# Reading an antibody interface, mutation by mutation

The starting design is an antibody Fv that sits against a toxin from unclassified Candidatus Margulisiibacteriota, mainly through its CDR-H3 and CDR-L2 loops.

Target: MKYTFSTHFLERLEERNISIEDVAALVYGEVDTIIVPSKTDEEIYLRLGFIRGKGLAVIVNRVTGVLVTVRRMRTNEERLF

Starting design: VH: EVKLLESGPGLVAPSESLSITCTISGFSVAKIDVSWIRQPPGKGLEWLGVIQKNGNTYFNSLFKSRLSITRDNSKSQVFLEMDSLQTDDTAMYYCAKAFQRGLFLYWGQGTSVTVSS VL: EIVMTQSPKFMSTSIGDRVNITCKATQNAGNNITWYQQKPGQSPQALIFLVSNLFTGVPARFTGSGSGTDFTLTINNVKSEDLADYFCLQNHGNPRTFGSGTKLEIK

Numbering is sequential along each chain and follows no antibody scheme. All structures and binding effects here are computed, and only experiments could confirm them.

In CDR-H3, heavy-chain Lys97 and Arg101 form salt bridges with target Glu14 and Glu21, Phe99 and Leu105 rest against target Leu10, and Gln100 hydrogen-bonds to the backbone of target Ile18 and Ile20. CDR-L2 follows the target's N-terminal loop, where light-chain Leu54 and Thr56 make backbone hydrogen bonds with target Phe5. Each step mutates the best design so far, called the parent.

## Step 1: heavy-chain F99Y

Problem: What does F99Y do by adding a hydroxyl to this CDR-H3 ring?

Solution: Predicted binding is about the same, and the parent stays. Tyr99 keeps the packing on target Leu10 and Glu14 and adds packing and a hydrogen bond with Glu11. Heavy-chain Lys97 switches from target Glu14 to Glu11, while heavy-chain Lys53 and Gln100 pick up Glu14. The rearrangement brings no clear benefit.

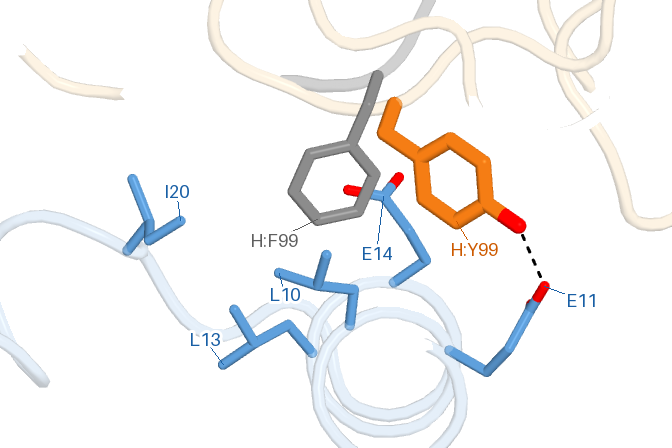
Heavy-chain F99Y near target Leu10, Glu11 and Glu14, with the old side chain gray, the new one orange and target residues blue. Dashes in these pictures mark polar contacts in a single prediction; a bond that most other predictions lack is treated as absent in the text.

## Step 2: light-chain F55L

Problem: How does F55L, trading a CDR-L2 ring for a smaller hydrophobic group, fare?

Solution: The modelled interface improves, and Leu55 is carried forward. Phe55 packs against target Leu10, whereas leucine only grazes Thr4, Phe5 and Leu10. Added contact cannot explain the gain; less bulk may let the loop settle more comfortably.

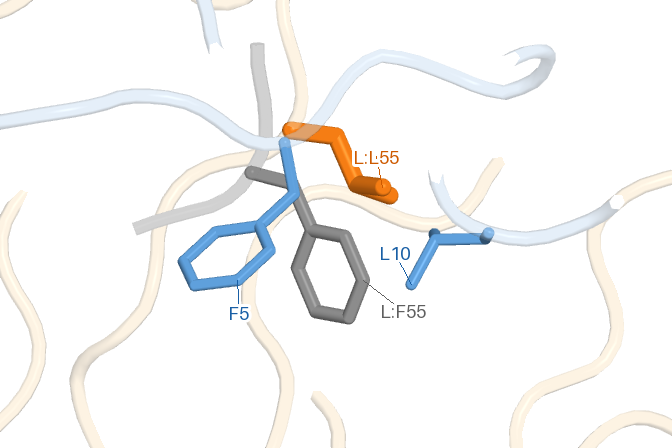
Light-chain F55L beside target Phe5 and Leu10.

## Step 3: heavy-chain K97N and light-chain T56F

Problem: What follows when K97N removes a CDR-H3 charge and T56F puts a ring in CDR-L2?

Solution: This is a far poorer predicted binder, and both mutations are dropped. The model cannot place it reliably on the target. Asparagine cannot reproduce the Lys97 salt bridge to target Glu14, and phenylalanine lacks the hydroxyl Thr56 offers near target Thr4 and Ser6. Either loss could matter.

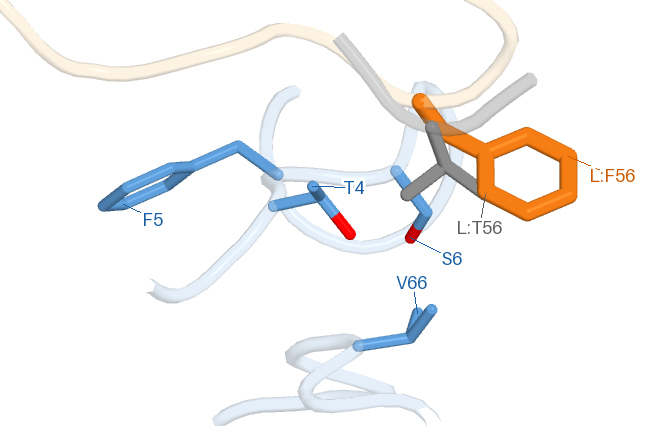
Light-chain T56F beside target Thr4, Phe5, Ser6 and Val66.

## Step 4: heavy-chain F99Y

Problem: Does F99Y behave differently now that the parent carries light-chain Leu55?

Solution: Again the modelled interface is no better or worse, so Phe99 stays. Both rings pack on target Leu10, Glu11 and Glu14. Tyr99 and heavy-chain Lys97 gain polar bonds to Glu11, but heavy-chain Tyr106 loses its own, suggesting an exchange of partners with little net value.

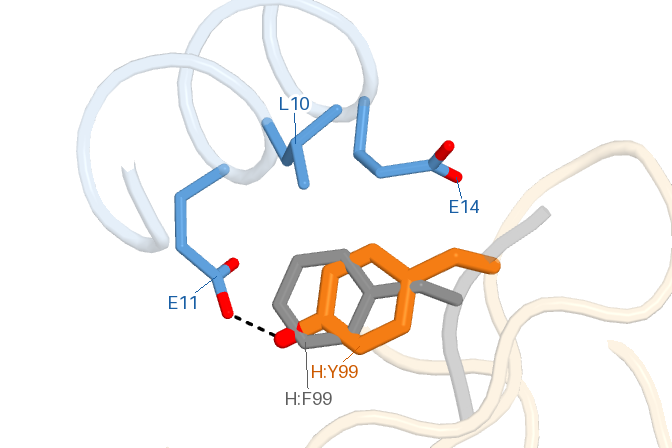
Heavy-chain F99Y with target Leu10, Glu11 and Glu14.

## Step 5: light-chain T56F

Problem: What does T56F do on its own?

Solution: The modelled interface deteriorates, and Thr56 stays. Phe56 preserves the backbone bond to target Phe5 and the packing on Ser6 and Val66, but loses hydrogen bonds to Thr4 and the Ser6 backbone. The drop is smaller than in step 3, which suggests that heavy-chain K97N adds to the damage there.

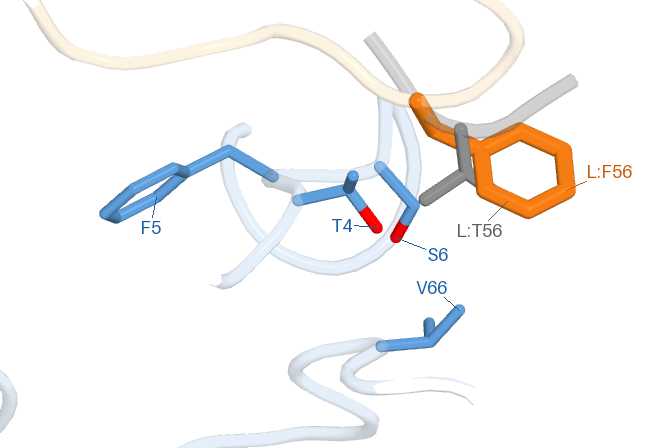
Light-chain T56F near target Thr4, Phe5, Ser6 and Val66.

## Step 6: light-chain F49Y

Problem: What is the effect of F49Y, a hydroxyl added to the framework just before CDR-L2?

Solution: The result is a poorer predicted binder and is set aside. Phe49 lies against target Phe5 and Ile20, while the tyrosine variant has no dependable docking position. A hydroxyl may be costly to bury between these nonpolar side chains.

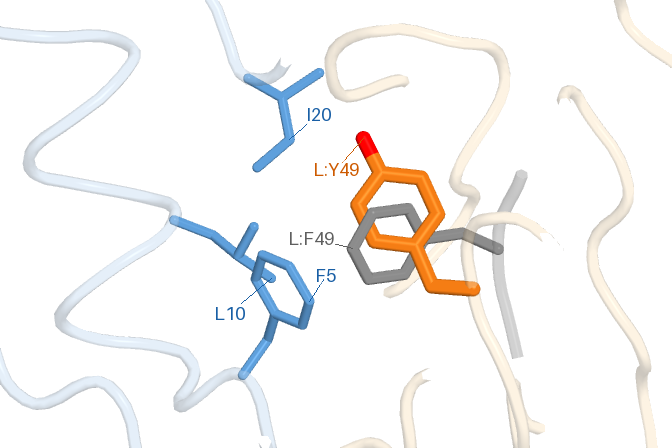
Light-chain F49Y with target Phe5, Leu10 and Ile20.

## Step 7: light-chain N53L

Problem: How does the design respond when N53L makes a polar CDR-L2 position hydrophobic?

Solution: It becomes a better predicted binder and the new parent. Asn53 packs on target Phe5 without a hydrogen bond to the target. Leu53 keeps that contact and reaches Tyr28, and its nonpolar branch probably suits these aromatic neighbours better than an amide.

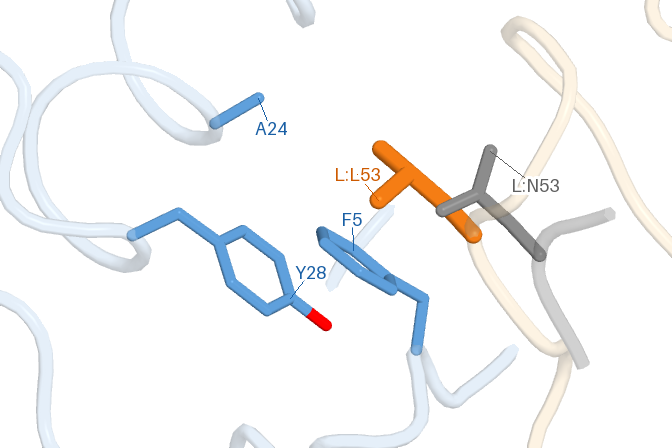
Light-chain N53L near target Phe5, Ala24 and Tyr28.

## Step 8: light-chain T56N

Problem: What happens when T56N exchanges a hydroxyl for an amide?

Solution: The modelled interface deteriorates, so threonine remains. Asn56 still bonds to target Thr4 and the Phe5 backbone, but not to the Ser6 backbone. Phe56 also lacks that bond, making it the likely common cause. Polarity alone seems insufficient without the geometry to match.

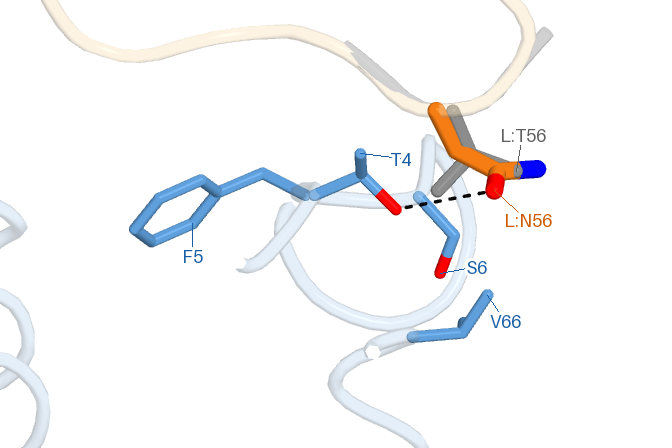
Light-chain T56N beside target Thr4, Phe5, Ser6 and Val66.

## Step 9: light-chain V51A and S52F

Problem: What comes of shrinking one CDR-L2 residue with V51A and enlarging the next with S52F?

Solution: Predicted binding is essentially unchanged, and neither mutation is kept. Neither position touches the target consistently, before or after. Light-chain Leu55 loses contact with target Phe5 at no evident cost.

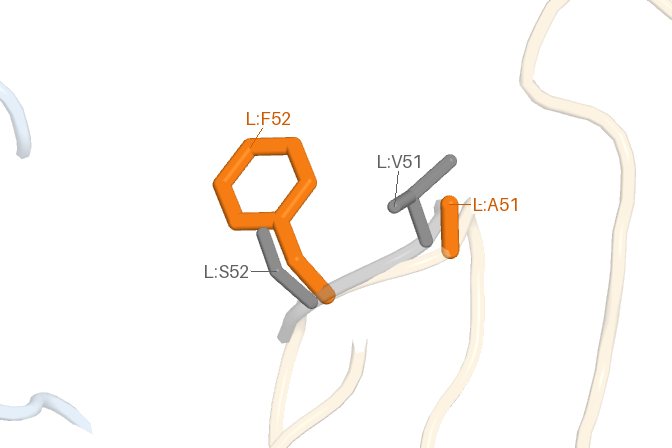
Light-chain V51A and S52F, with no target residue close enough to draw.

## Step 10: light-chain L55W

Problem: How does L55W, placing the largest side chain at this CDR-L2 position, fare?

Solution: The modelled interface deteriorates sharply, and Leu55 stays. Leucine touches target Phe5, while tryptophan spreads across Phe5, Ser6 and Leu10, and heavy-chain Phe99 loses its packing on target Glu11. With leucine outperforming both aromatics, crowding is a plausible explanation despite the extra contacts.

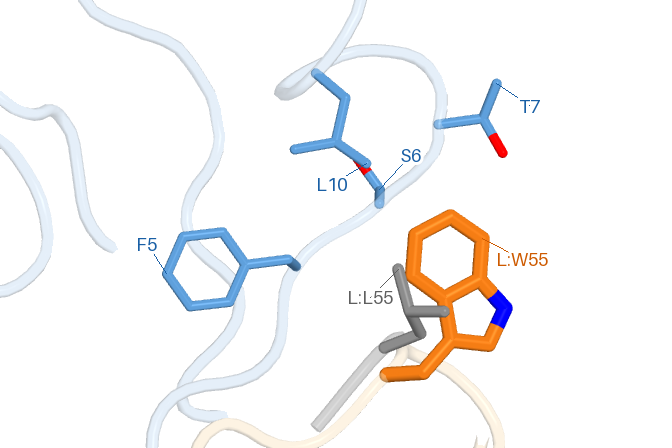
Light-chain L55W with target Phe5, Ser6, Thr7 and Leu10.

## Step 11: light-chain F49I

Problem: What does F49I do by replacing the framework ring with a branched aliphatic group?

Solution: It gives a poorer predicted binder, so Phe49 is retained. Ile49 keeps target Ile20 but trades Phe5 for Leu10. Taken with the tyrosine result, this suggests a preference for a ring that is wholly nonpolar.

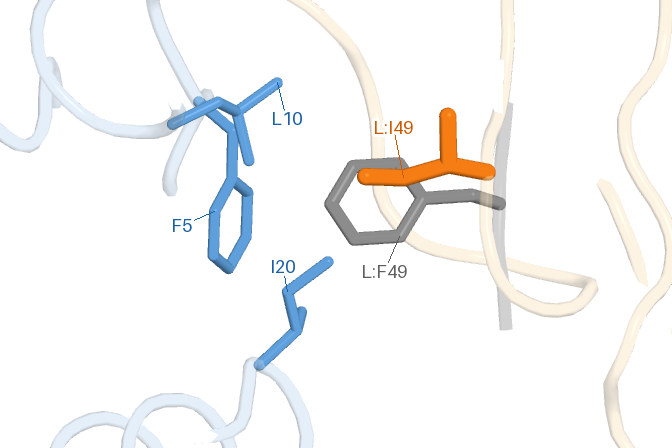
Light-chain F49I near target Phe5, Leu10 and Ile20.

## Step 12: light-chain S52W and L54A

Problem: What results from combining S52W and L54A in CDR-L2?

Solution: The modelled interface improves, and both mutations join the parent. Trp52 packs on target Tyr28, which neither serine nor the earlier phenylalanine reaches, while light-chain Leu53 shifts from Tyr28 to target Ala24. Ala54 gives up packing on target Thr4 but keeps the backbone bond to Phe5. Heavy-chain Phe27 also gains contact with target Glu11. The aromatic pairing may help, but neither mutation is tested alone.

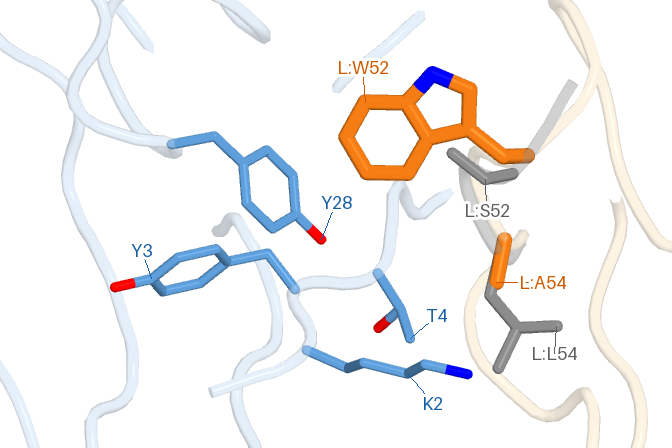
Light-chain S52W and L54A with target Lys2, Tyr3, Thr4 and Tyr28.

## Step 13: heavy-chain L105V

Problem: What does shortening a CDR-H3 side chain with L105V do?

Solution: The variant is a better predicted binder and becomes the parent. Leu105 packs on target Leu10, whereas valine just brushes Thr7 and Leu10. Heavy-chain Leu103 now meets Leu10, so the smaller residue may allow a better-fitting neighbour to move in.

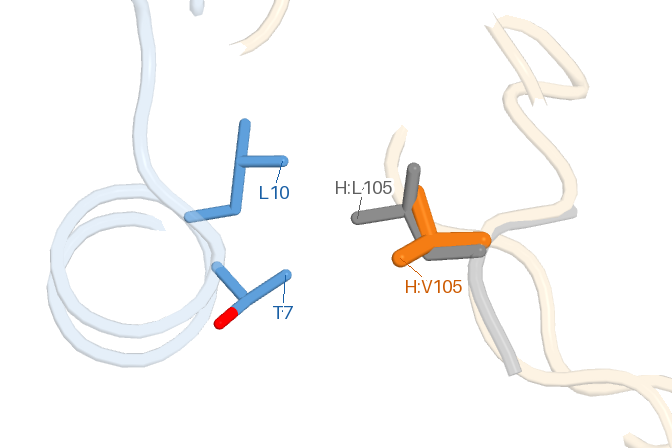
Heavy-chain L105V beside target Thr7 and Leu10.

## Step 14: light-chain N31K

Problem: How does N31K, adding a positive charge to CDR-L1, affect the design?

Solution: The modelled interface deteriorates greatly, and Asn31 stays. Neither residue makes lasting contact with the target. Small shifts occur elsewhere, including light-chain Thr56 leaving target Val66, but the contacts do not explain so large a drop.

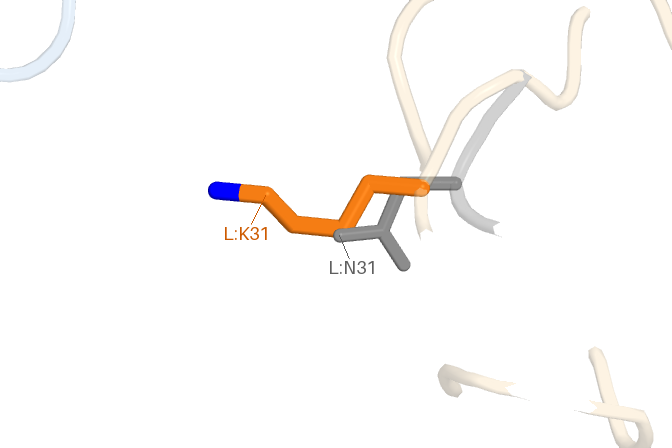
Light-chain N31K, with no target residue near enough to show.

## Step 15: heavy-chain R101Y

Problem: What happens when R101Y replaces a CDR-H3 charge with an aromatic ring?

Solution: Predicted binding holds level, and the parent keeps Arg101. The salt bridge to target Glu21 gives way to a hydrogen bond with Ser19 and packing on Ile20 and Glu21, which apparently compensate.

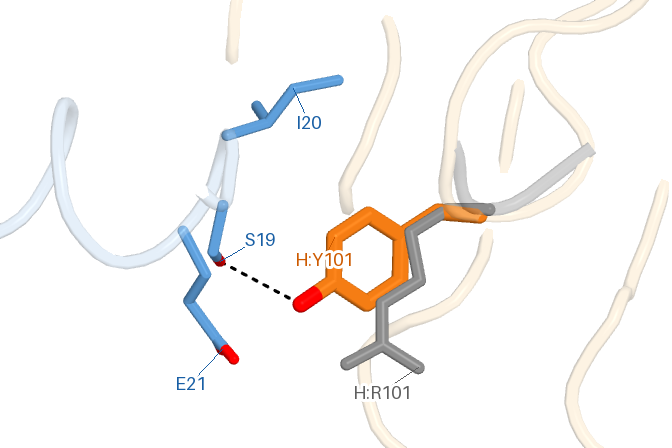
Heavy-chain R101Y near target Ser19, Ile20 and Glu21.

## The resulting design

The best design comes from step 13 and carries heavy-chain L105V with light-chain S52W, N53L, L54A and F55L. It is a far better predicted binder than the start, with a confidently modelled interface.

Final design: VH: EVKLLESGPGLVAPSESLSITCTISGFSVAKIDVSWIRQPPGKGLEWLGVIQKNGNTYFNSLFKSRLSITRDNSKSQVFLEMDSLQTDDTAMYYCAKAFQRGLFVYWGQGTSVTVSS VL: EIVMTQSPKFMSTSIGDRVNITCKATQNAGNNITWYQQKPGQSPQALIFLVWLALTGVPARFTGSGSGTDFTLTINNVKSEDLADYFCLQNHGNPRTFGSGTKLEIK

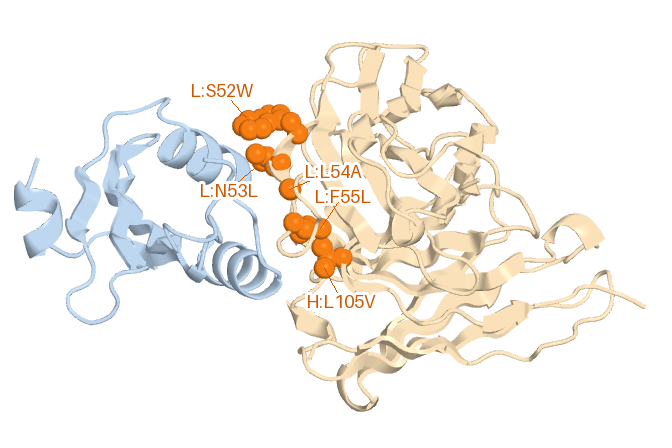
The whole final complex, with the target pale blue, the binder pale orange and side chains that differ from the start as orange spheres.

## What this target wants

The predictions favor nonpolar cover for target Phe5, Ile20, Ala24 and Tyr28: light-chain Phe49, Leu53 and Trp52, the last supported only together with Ala54. Along the target's N-terminal loop, they favor backbone bonds from light-chain positions 54 and 56, with threonine at 56 to reach target Thr4 and the Ser6 backbone.

Near target Leu10, they favor modest side chains, light-chain Leu55 and heavy-chain Val105, alongside phenylalanine or tyrosine at heavy-chain 99. Heavy-chain Lys97 appears worth keeping opposite target Glu14, while heavy-chain 101 accepts arginine or tyrosine at target Glu21. Heavy-chain Gln100 and Tyr106 supply further hydrogen bonds, though neither is varied.

The predictions argue against aromatic bulk at light-chain 55, tyrosine or isoleucine at 49, phenylalanine or asparagine at 56, and lysine at 31.